A tryptophan on a strand of the target, an ankyrin repeat domain-containing protein, stands out in a site it shares with several histidines and two aspartates. A 69-residue minibinder meets this surface mainly through its first helix and the loop after its second. All structures and binding outcomes here are predictions, with no measurements behind them.

Target sequence: MNTRPRLEQEIVHEFVANAHGSLKRVQELLEQEPALINAAWDWGSGDWETALGAAAHTGQREIALYLLEKGARIDIFAATMLGQIEIVQAILRAYPTMCSARGPHGITLIDHAKAGGAEAHAALELLETLNK

Starting binder: MLTQRQKRLILNINYSIVLNEKYDGLTIEEKAEVGVKLARRYSQIDGVSEDVIRERLKKYYREYAAAHQ

Predicted structure:
């Protein structure tokens, strides 16, 4: 069995960066290299971010849903932005301290809910109640 | 002064603007104003003046443009 090469850092950076705003470029890069789907970029000092993480804190609903369809590993931050309240509640029941968790760049869970707009309003209300 | 977390946040706001084709027709000043408005969404930027945010966004925009000539 041969050893597969590690992903090039430049394409990982490009994939994660474009997940902040360009569905088209995300689709092109993932088609070229499907292994990018869960790749993470370190912005410095262990500030790791995946493409799904980037889409989540920027409120890029279409990019986030596309990545999930292609096999991205959902987390509480993406679920919160998307307004998937049952997922958010299930995680908080199991791990209550996640209500004060911070995602990439230190962005709070509440700020992910704000990025989700109307679709995430129920998640925002839940989190504001829990963090009073 | 901006913390390292705040700098990385503003850098990523810059990416959400410069990589999004809906903003392609905007000037650097117009992009910076979009970025200032987006930054208001994030509680960790509270208390930072709009002028500080605007100047950091323009710095990152110029750096991005220079790297992609």
């Amino acid at each position: 069995m041969n050893t597969r090469p590690r992903l090039e850092q430049e394409i990982v950076h490009e994939f994660v960066a474009n997940a902040h705003g360009s569905l088209k470029r995300v689709q092109e890069l993932l088609e070229q290299e499907p292994a990018l789907i869960n790749a993470a970029w370190d912005w410095g000092s262990g500030d790791w971010e995946t493409a799904l993480g980037a889409a989540a804190h920027t409120g890029q609903r279409e990019i986030a849903l596309y990545l999930l369809e292609k096999g991205a590993r959902i987390d509480i931050f993406a679920a919160t932005m998307l307004g998937q309240i049952e997922i958010v509640q299930a995680i908080l029941r199991a791990y209550p301290t996640m209500c004060s968790a911070r995602g990439p760049h230190g962005i709070t869970l509440i700020d992910h809910a704000k990025a989700g707009g109307a679709e995430a309003h129920a998640a925002l209300e839940l989190l504001e109640t829990l963090n009073k | 002064m901006l913390t390292q977390r705040q700098k990385r946040l503003i850098l990523n706001i810059n990416y959400s603007i410069v990589l999004n084709e809906k903003y392609d027709g905007l000037t650097i000043e117009e992009k910076a104003e979009v970025g200032v408005k987006l930054a208001r969404r994030y509680s960790q930027i509270d208390g930072v003046s709009e002028d500080v945010i605007r100047e950091r966004l323009k710095k990152y925009y110029r750096e991005y443009a220079a790297a992609h000539q």

Each variant makes substitutions in the working design, meaning the best binder so far.

## Variant 1: R8E+S16A

In binder helix 1, Arg8 packs against target Trp43 and forms a salt bridge with Asp47, while Ser16 touches target His20 and Thr58. Benchmarked against the working design, the variant ranks lower for predicted binding. Glu8 puts a negative charge beside target Asp47, suggesting repulsion, although Ala16 also loses the Thr58 contact.

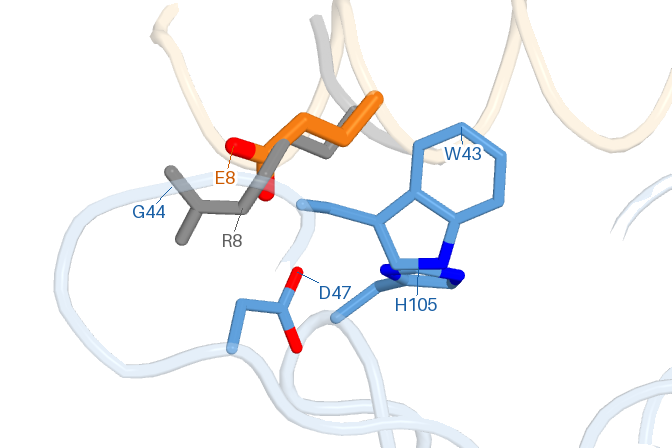
R8E near target Trp43 and Asp47, with the old side chain gray, the new one orange and target residues blue. Dashes in these pictures mark polar contacts in a single prediction; a bond that most other predictions lack is treated as absent in the text.

## Variant 2: R5W+Y42R

Arg5 lies against target His105 and Gly106; the binder loop's Tyr42 touches target Ile107 and hydrogen-bonds to the His57 backbone. Relative to the working design, this pair is predicted to bind far worse. No reliable pose emerges, so contacts cannot explain the drop.

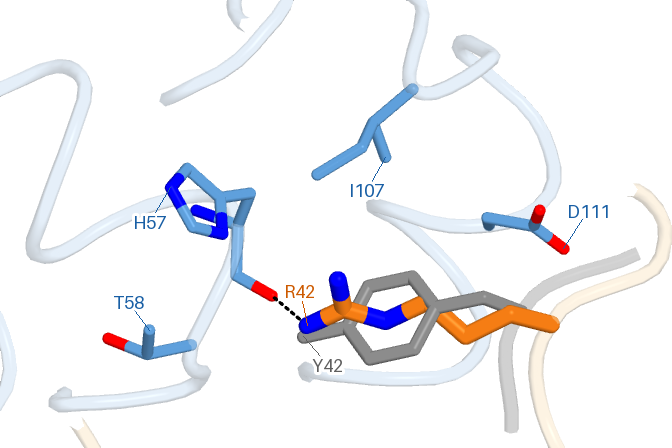
Y42R near target His57 and Ile107.

## Variant 3: R5K+Y15A

This variant replaces both Arg5, beside target His105, and Tyr15, which covers target Ala17, His20 and Trp43. The modelled interaction suffers greatly. The binder's placement is uncertain; losing the aromatic ring is a plausible cause, but is not tested alone.

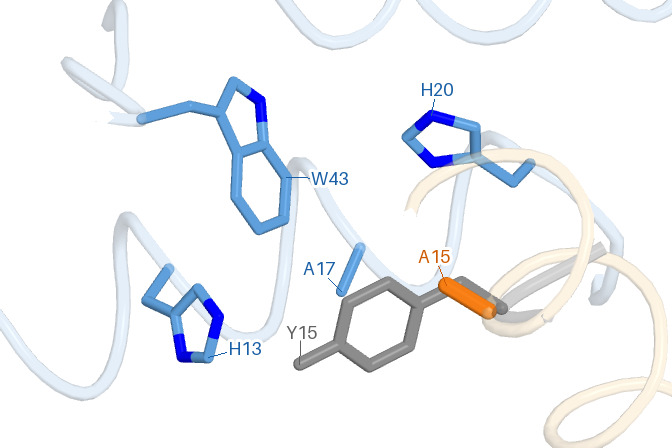
Y15A laid onto the earlier design's pose, near target Ala17, His20 and Trp43.

## Variant 4: Y42M

Tyr42, which spans target His57 and Ile107, now changes alone. The variant ranks below the working design for predicted binding. Met42 still reaches Ile107 but makes no hydrogen bond to the His57 backbone, suggesting that the tyrosine hydroxyl matters.

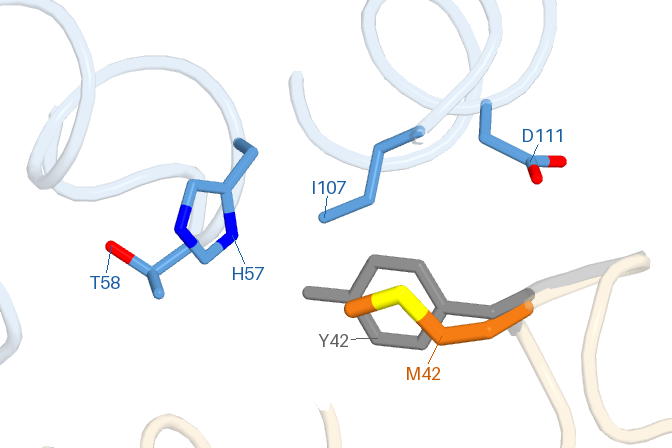
Y42M beside target His57 and Ile107.

## Variant 5: N12R+Q44V

Asn12 hydrogen-bonds to target His20 and His105, and Gln44 to the target backbone at His105 and Ile107. Binding is expected to be weaker. Of those bonds only position 12's to His105 survives, though the Val44 backbone bonds to target Asp111. Binder Arg8 and Leu11 both leave target Trp43, perhaps displaced by the bulky Arg12.

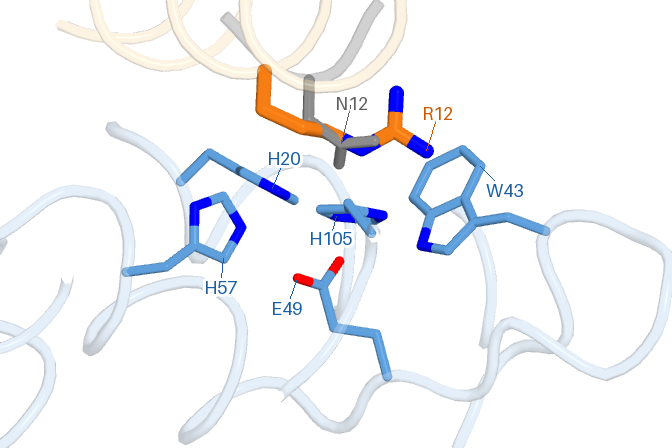
N12R among target His20, Trp43 and His105.

## Variant 6: L11F+Y15L+Y42Q

Leu11 and Tyr15 both rest on target Trp43, and Tyr42 on target Ile107. The computed interaction suffers badly. There is no dependable pose to inspect, but removing both tyrosines may weaken helix and loop contacts together.

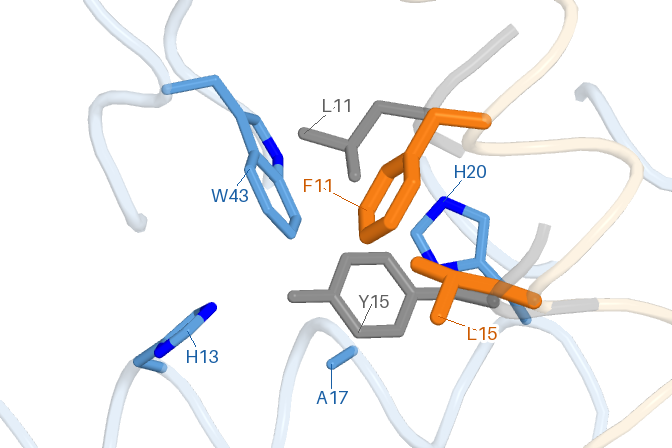
Y15L and L11F near target Ala17, His20 and Trp43.

## Variant 7: R8S

Serine replaces Arg8, the partner of target Trp43 and Asp47. Benchmarked against the working design, R8S ranks about equally for predicted binding and is not kept. Ser8 hydrogen-bonds to Asp47 and touches target His105, while binder Arg5 takes over the salt bridge, which may compensate.

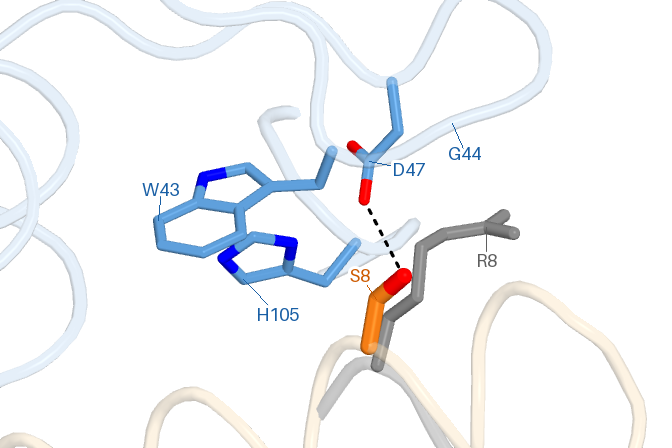
R8S near target Trp43, Asp47 and His105.

## Variant 8: R8N

Asparagine replaces the same arginine beside target Trp43 and Asp47. R8N is predicted to bind far better and becomes the working design. Asn8 hydrogen-bonds to Asp47 and touches target His105, as serine does, but also keeps the Trp43 contact. Binder Arg5 moves against target Asp47 and bonds to the Ser45 backbone. The short amide seems to combine packing with room for that shift.

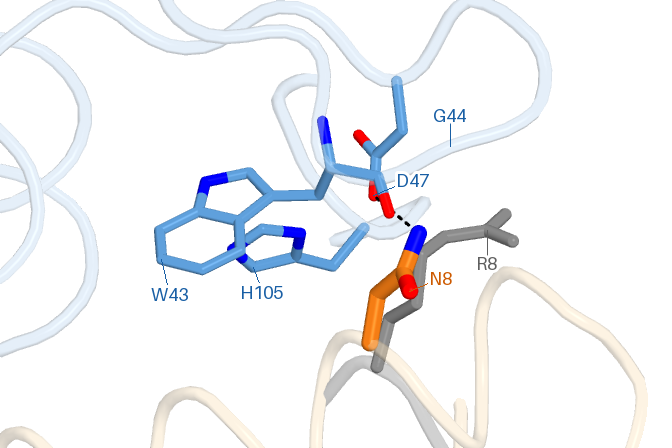
R8N near target Trp43, Asp47 and His105.

## Variant 9: N12H+S49D

Asn12 bridges target His20 and His105, whereas Ser49, in a binder loop, has no lasting target contact. The modelled interaction suffers greatly. His12 keeps both hydrogen bonds, yet Asn8 loses target Trp43 and Arg5 loses target Ser45 and Asp47. The larger ring may disturb the helix's seating, though the added charge could also contribute.

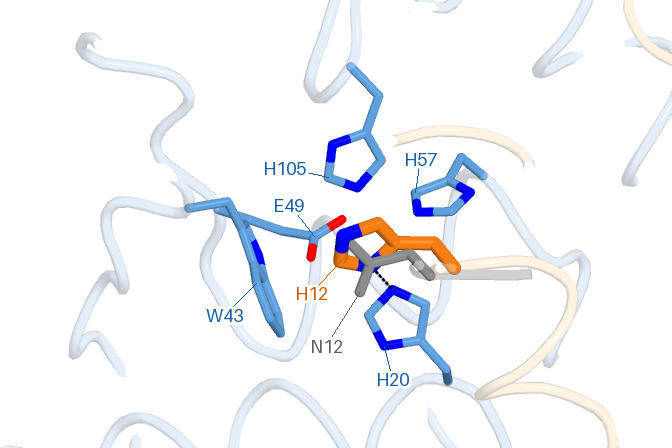
N12H among target His20, His57 and His105.

## Variant 10: S16A+I17V+R41G

Ser16 touches target His20, Ile17 makes no steady contact, and Arg41 in helix 2 only grazes target Asp111. The variant ranks higher for predicted binding, and all three substitutions carry forward. The new residues hardly meet the target, but Tyr42 gains packing and another hydrogen bond with target His57. Glycine may let the adjacent tyrosine settle, though no substitution is isolated.

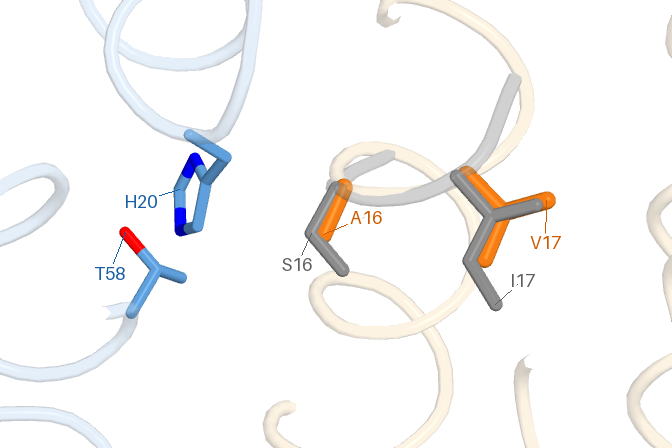
S16A and I17V, with target His20 and Thr58.

## Variant 11: Y15I+L19E+Y42L

Tyr15 and Leu19 share target Ala17, while Tyr42 bonds to target His57. Relative to the working design, predicted binding is far worse. Ile15 retains its packing, but Glu19 loses Ala17, and Leu42 trades target His57 and Ile107 for Asp111. Lost hydrogen bonds and a charge at a nonpolar contact could both be costly.

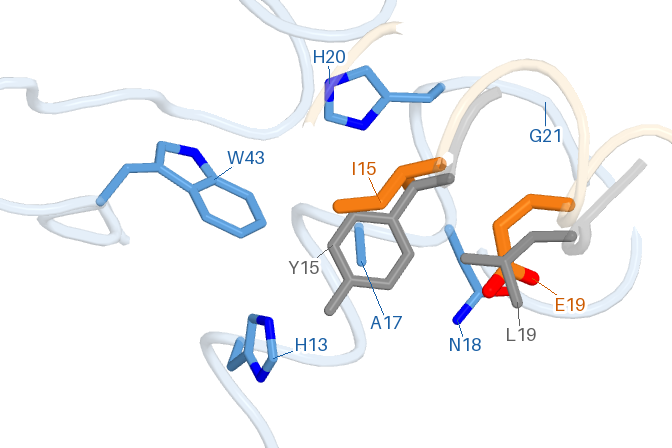
Y15I and L19E near target Ala17, Asn18 and Trp43.

## Variant 12: R5A+N20K+R62K

Arg5 engages target Ser45, Asp47 and His105; binder Asn20 touches target Gly21, and binder Arg62 has no steady partner. The computed interaction suffers. Ala5 keeps only His105, and although Lys20 bonds to target Gln60, Leu19 and Tyr42 each lose some packing. These losses apparently outweigh the new bond.

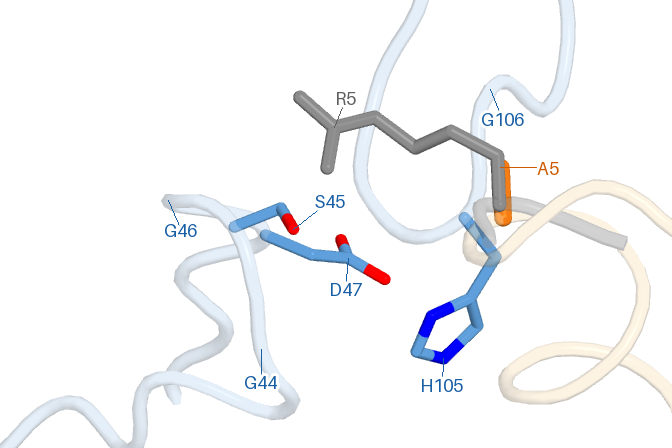
R5A near target Ser45, Asp47 and His105.

## Variant 13: Y60D

Tyr60, in binder helix 3, makes no lasting target contact. Y60D ranks below the working design for predicted binding. Asp60 makes none either, and the contacts do not explain the result; aspartate may destabilize the helix.

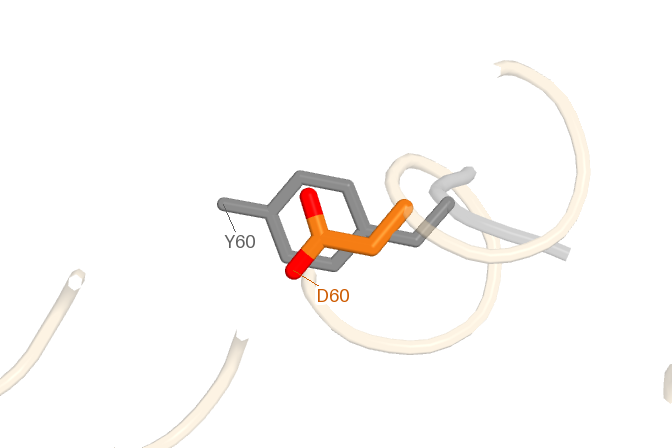
Y60D, with no target residue close enough to draw.

## Variant 14: I45L+Y61M

Neither Ile45 in the binder's loop nor Tyr61 in helix 3 steadily touches the target. The pair is expected to bind better and joins the working design. Both new residues stay off the interface, and Gln44 loses its bond to the target's His105 backbone. Contacts leave the gain unexplained, though internal packing may play a part.

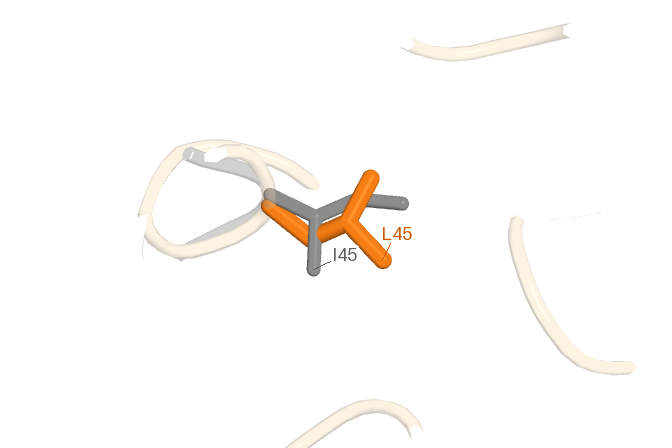
I45L, with no target residue close enough to draw.

## Variant 15: Y15R+L19K+Y42E

Charged residues replace Tyr15, Leu19 and Tyr42, which between them cover target Ala17, Asn18, Trp43, His57 and Ile107. The modelled interaction suffers severely. No trustworthy pose results; presumably these packing positions tolerate charge poorly.

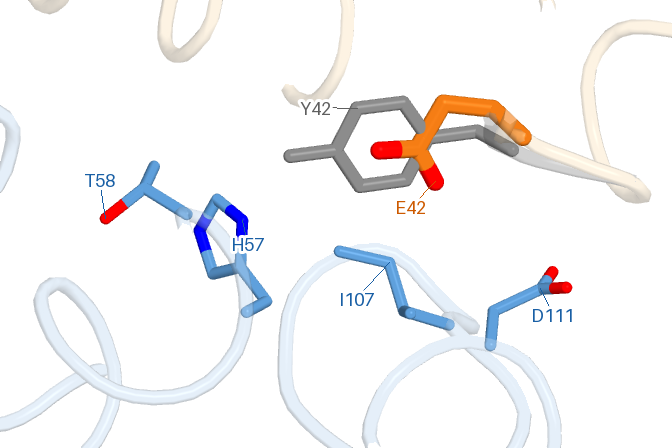
Y42E laid onto the earlier design's pose, near target His57 and Asp111.

## Variant 16: R5L

In the working design, Arg5 touches target His105 and now forms a salt bridge with Asp47. R5L ranks about equally for predicted binding, and arginine stays. Leu5 lies against both target residues, suggesting that packing can stand in for the charge.

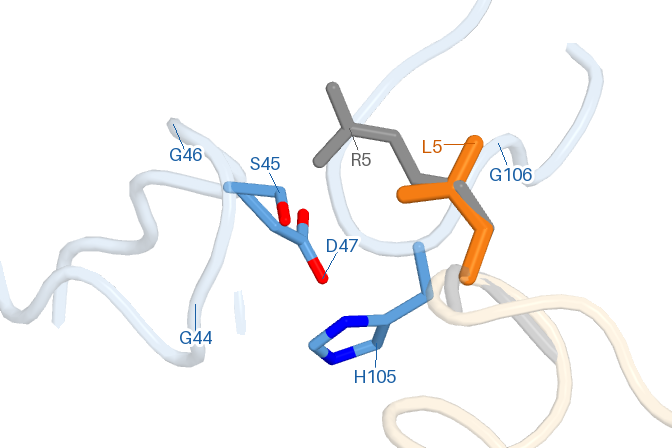
R5L beside target Asp47 and His105.

## Variant 17: L9F

Leu9, in helix 1, nestles against target His105 and Ile107. Relative to the working design, L9F is predicted to bind worse. Phe9 also reaches target His57, while Tyr42 loses a hydrogen bond to that residue, so the added ring may crowd the tyrosine.

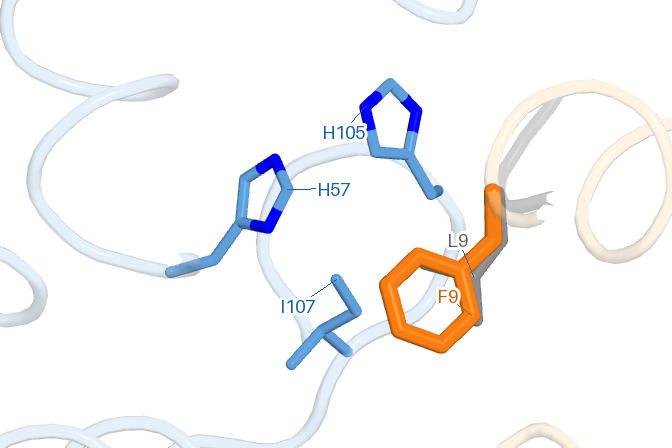
L9F among target His57, His105 and Ile107.

## Variant 18: N8K+Y15F

Asn8 contacts target Trp43, Asp47 and His105, and Tyr15 rests on target Ala17 and Trp43. The computed interaction suffers. Lys8 bonds to the target's Gly44 backbone instead of Asp47, and Arg5 loses its salt bridge. Phe15 keeps its packing, making lysine the likelier, though unproven, cause.

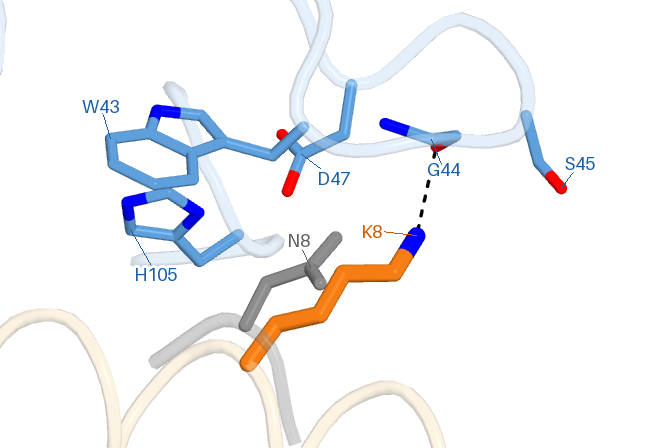
N8K near target Trp43, Gly44 and Asp47.

## What the predictions favor

The best design overall carries R8N+S16A+I17V+R41G+I45L+Y61M. It ranks far above the start for predicted binding, with a confidently modelled interface.

Final binder: MLTQRQKNLILNINYAVVLNEKYDGLTIEEKAEVGVKLARGYSQLDGVSEDVIRERLKKYMREYAAAHQ

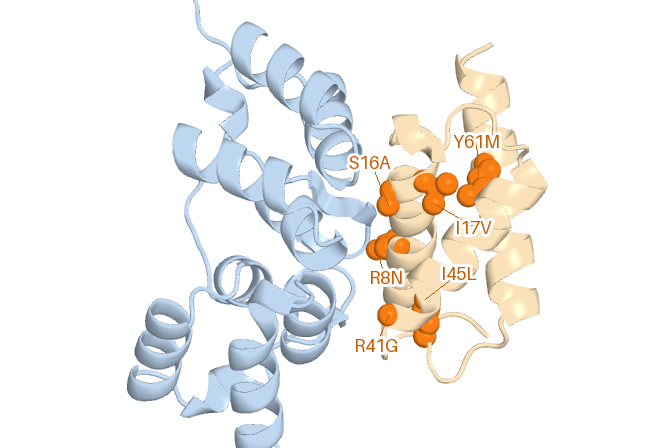
The final complex, with the target pale blue, the binder pale orange and side chains that differ from the start as orange spheres.

On binder helix 1, the predictions favor two compact amides: Asn8 against target Trp43, Asp47 and His105, and Asn12 between target His20 and His105. Hydrophobic side chains surround them, with Leu9 on target Ile107, Leu11 and Tyr15 on target Trp43, and Leu19 on target Ala17. Position 5 accepts arginine or leucine, both long enough to reach target Asp47.

In the loop, they favor Tyr42, which both packs against and hydrogen-bonds to target His57. Its polar neighbours add hydrogen bonds, Ser43 to target Asp111 and Gln44 to target Arg102.

Single substitutions argue against phenylalanine at binder position 9, methionine at 42 and aspartate at 60. Combined substitutions suggest, less directly, avoiding glutamate or lysine at 8, bulkier residues at 12, loss of the ring at 15 and charge at 19.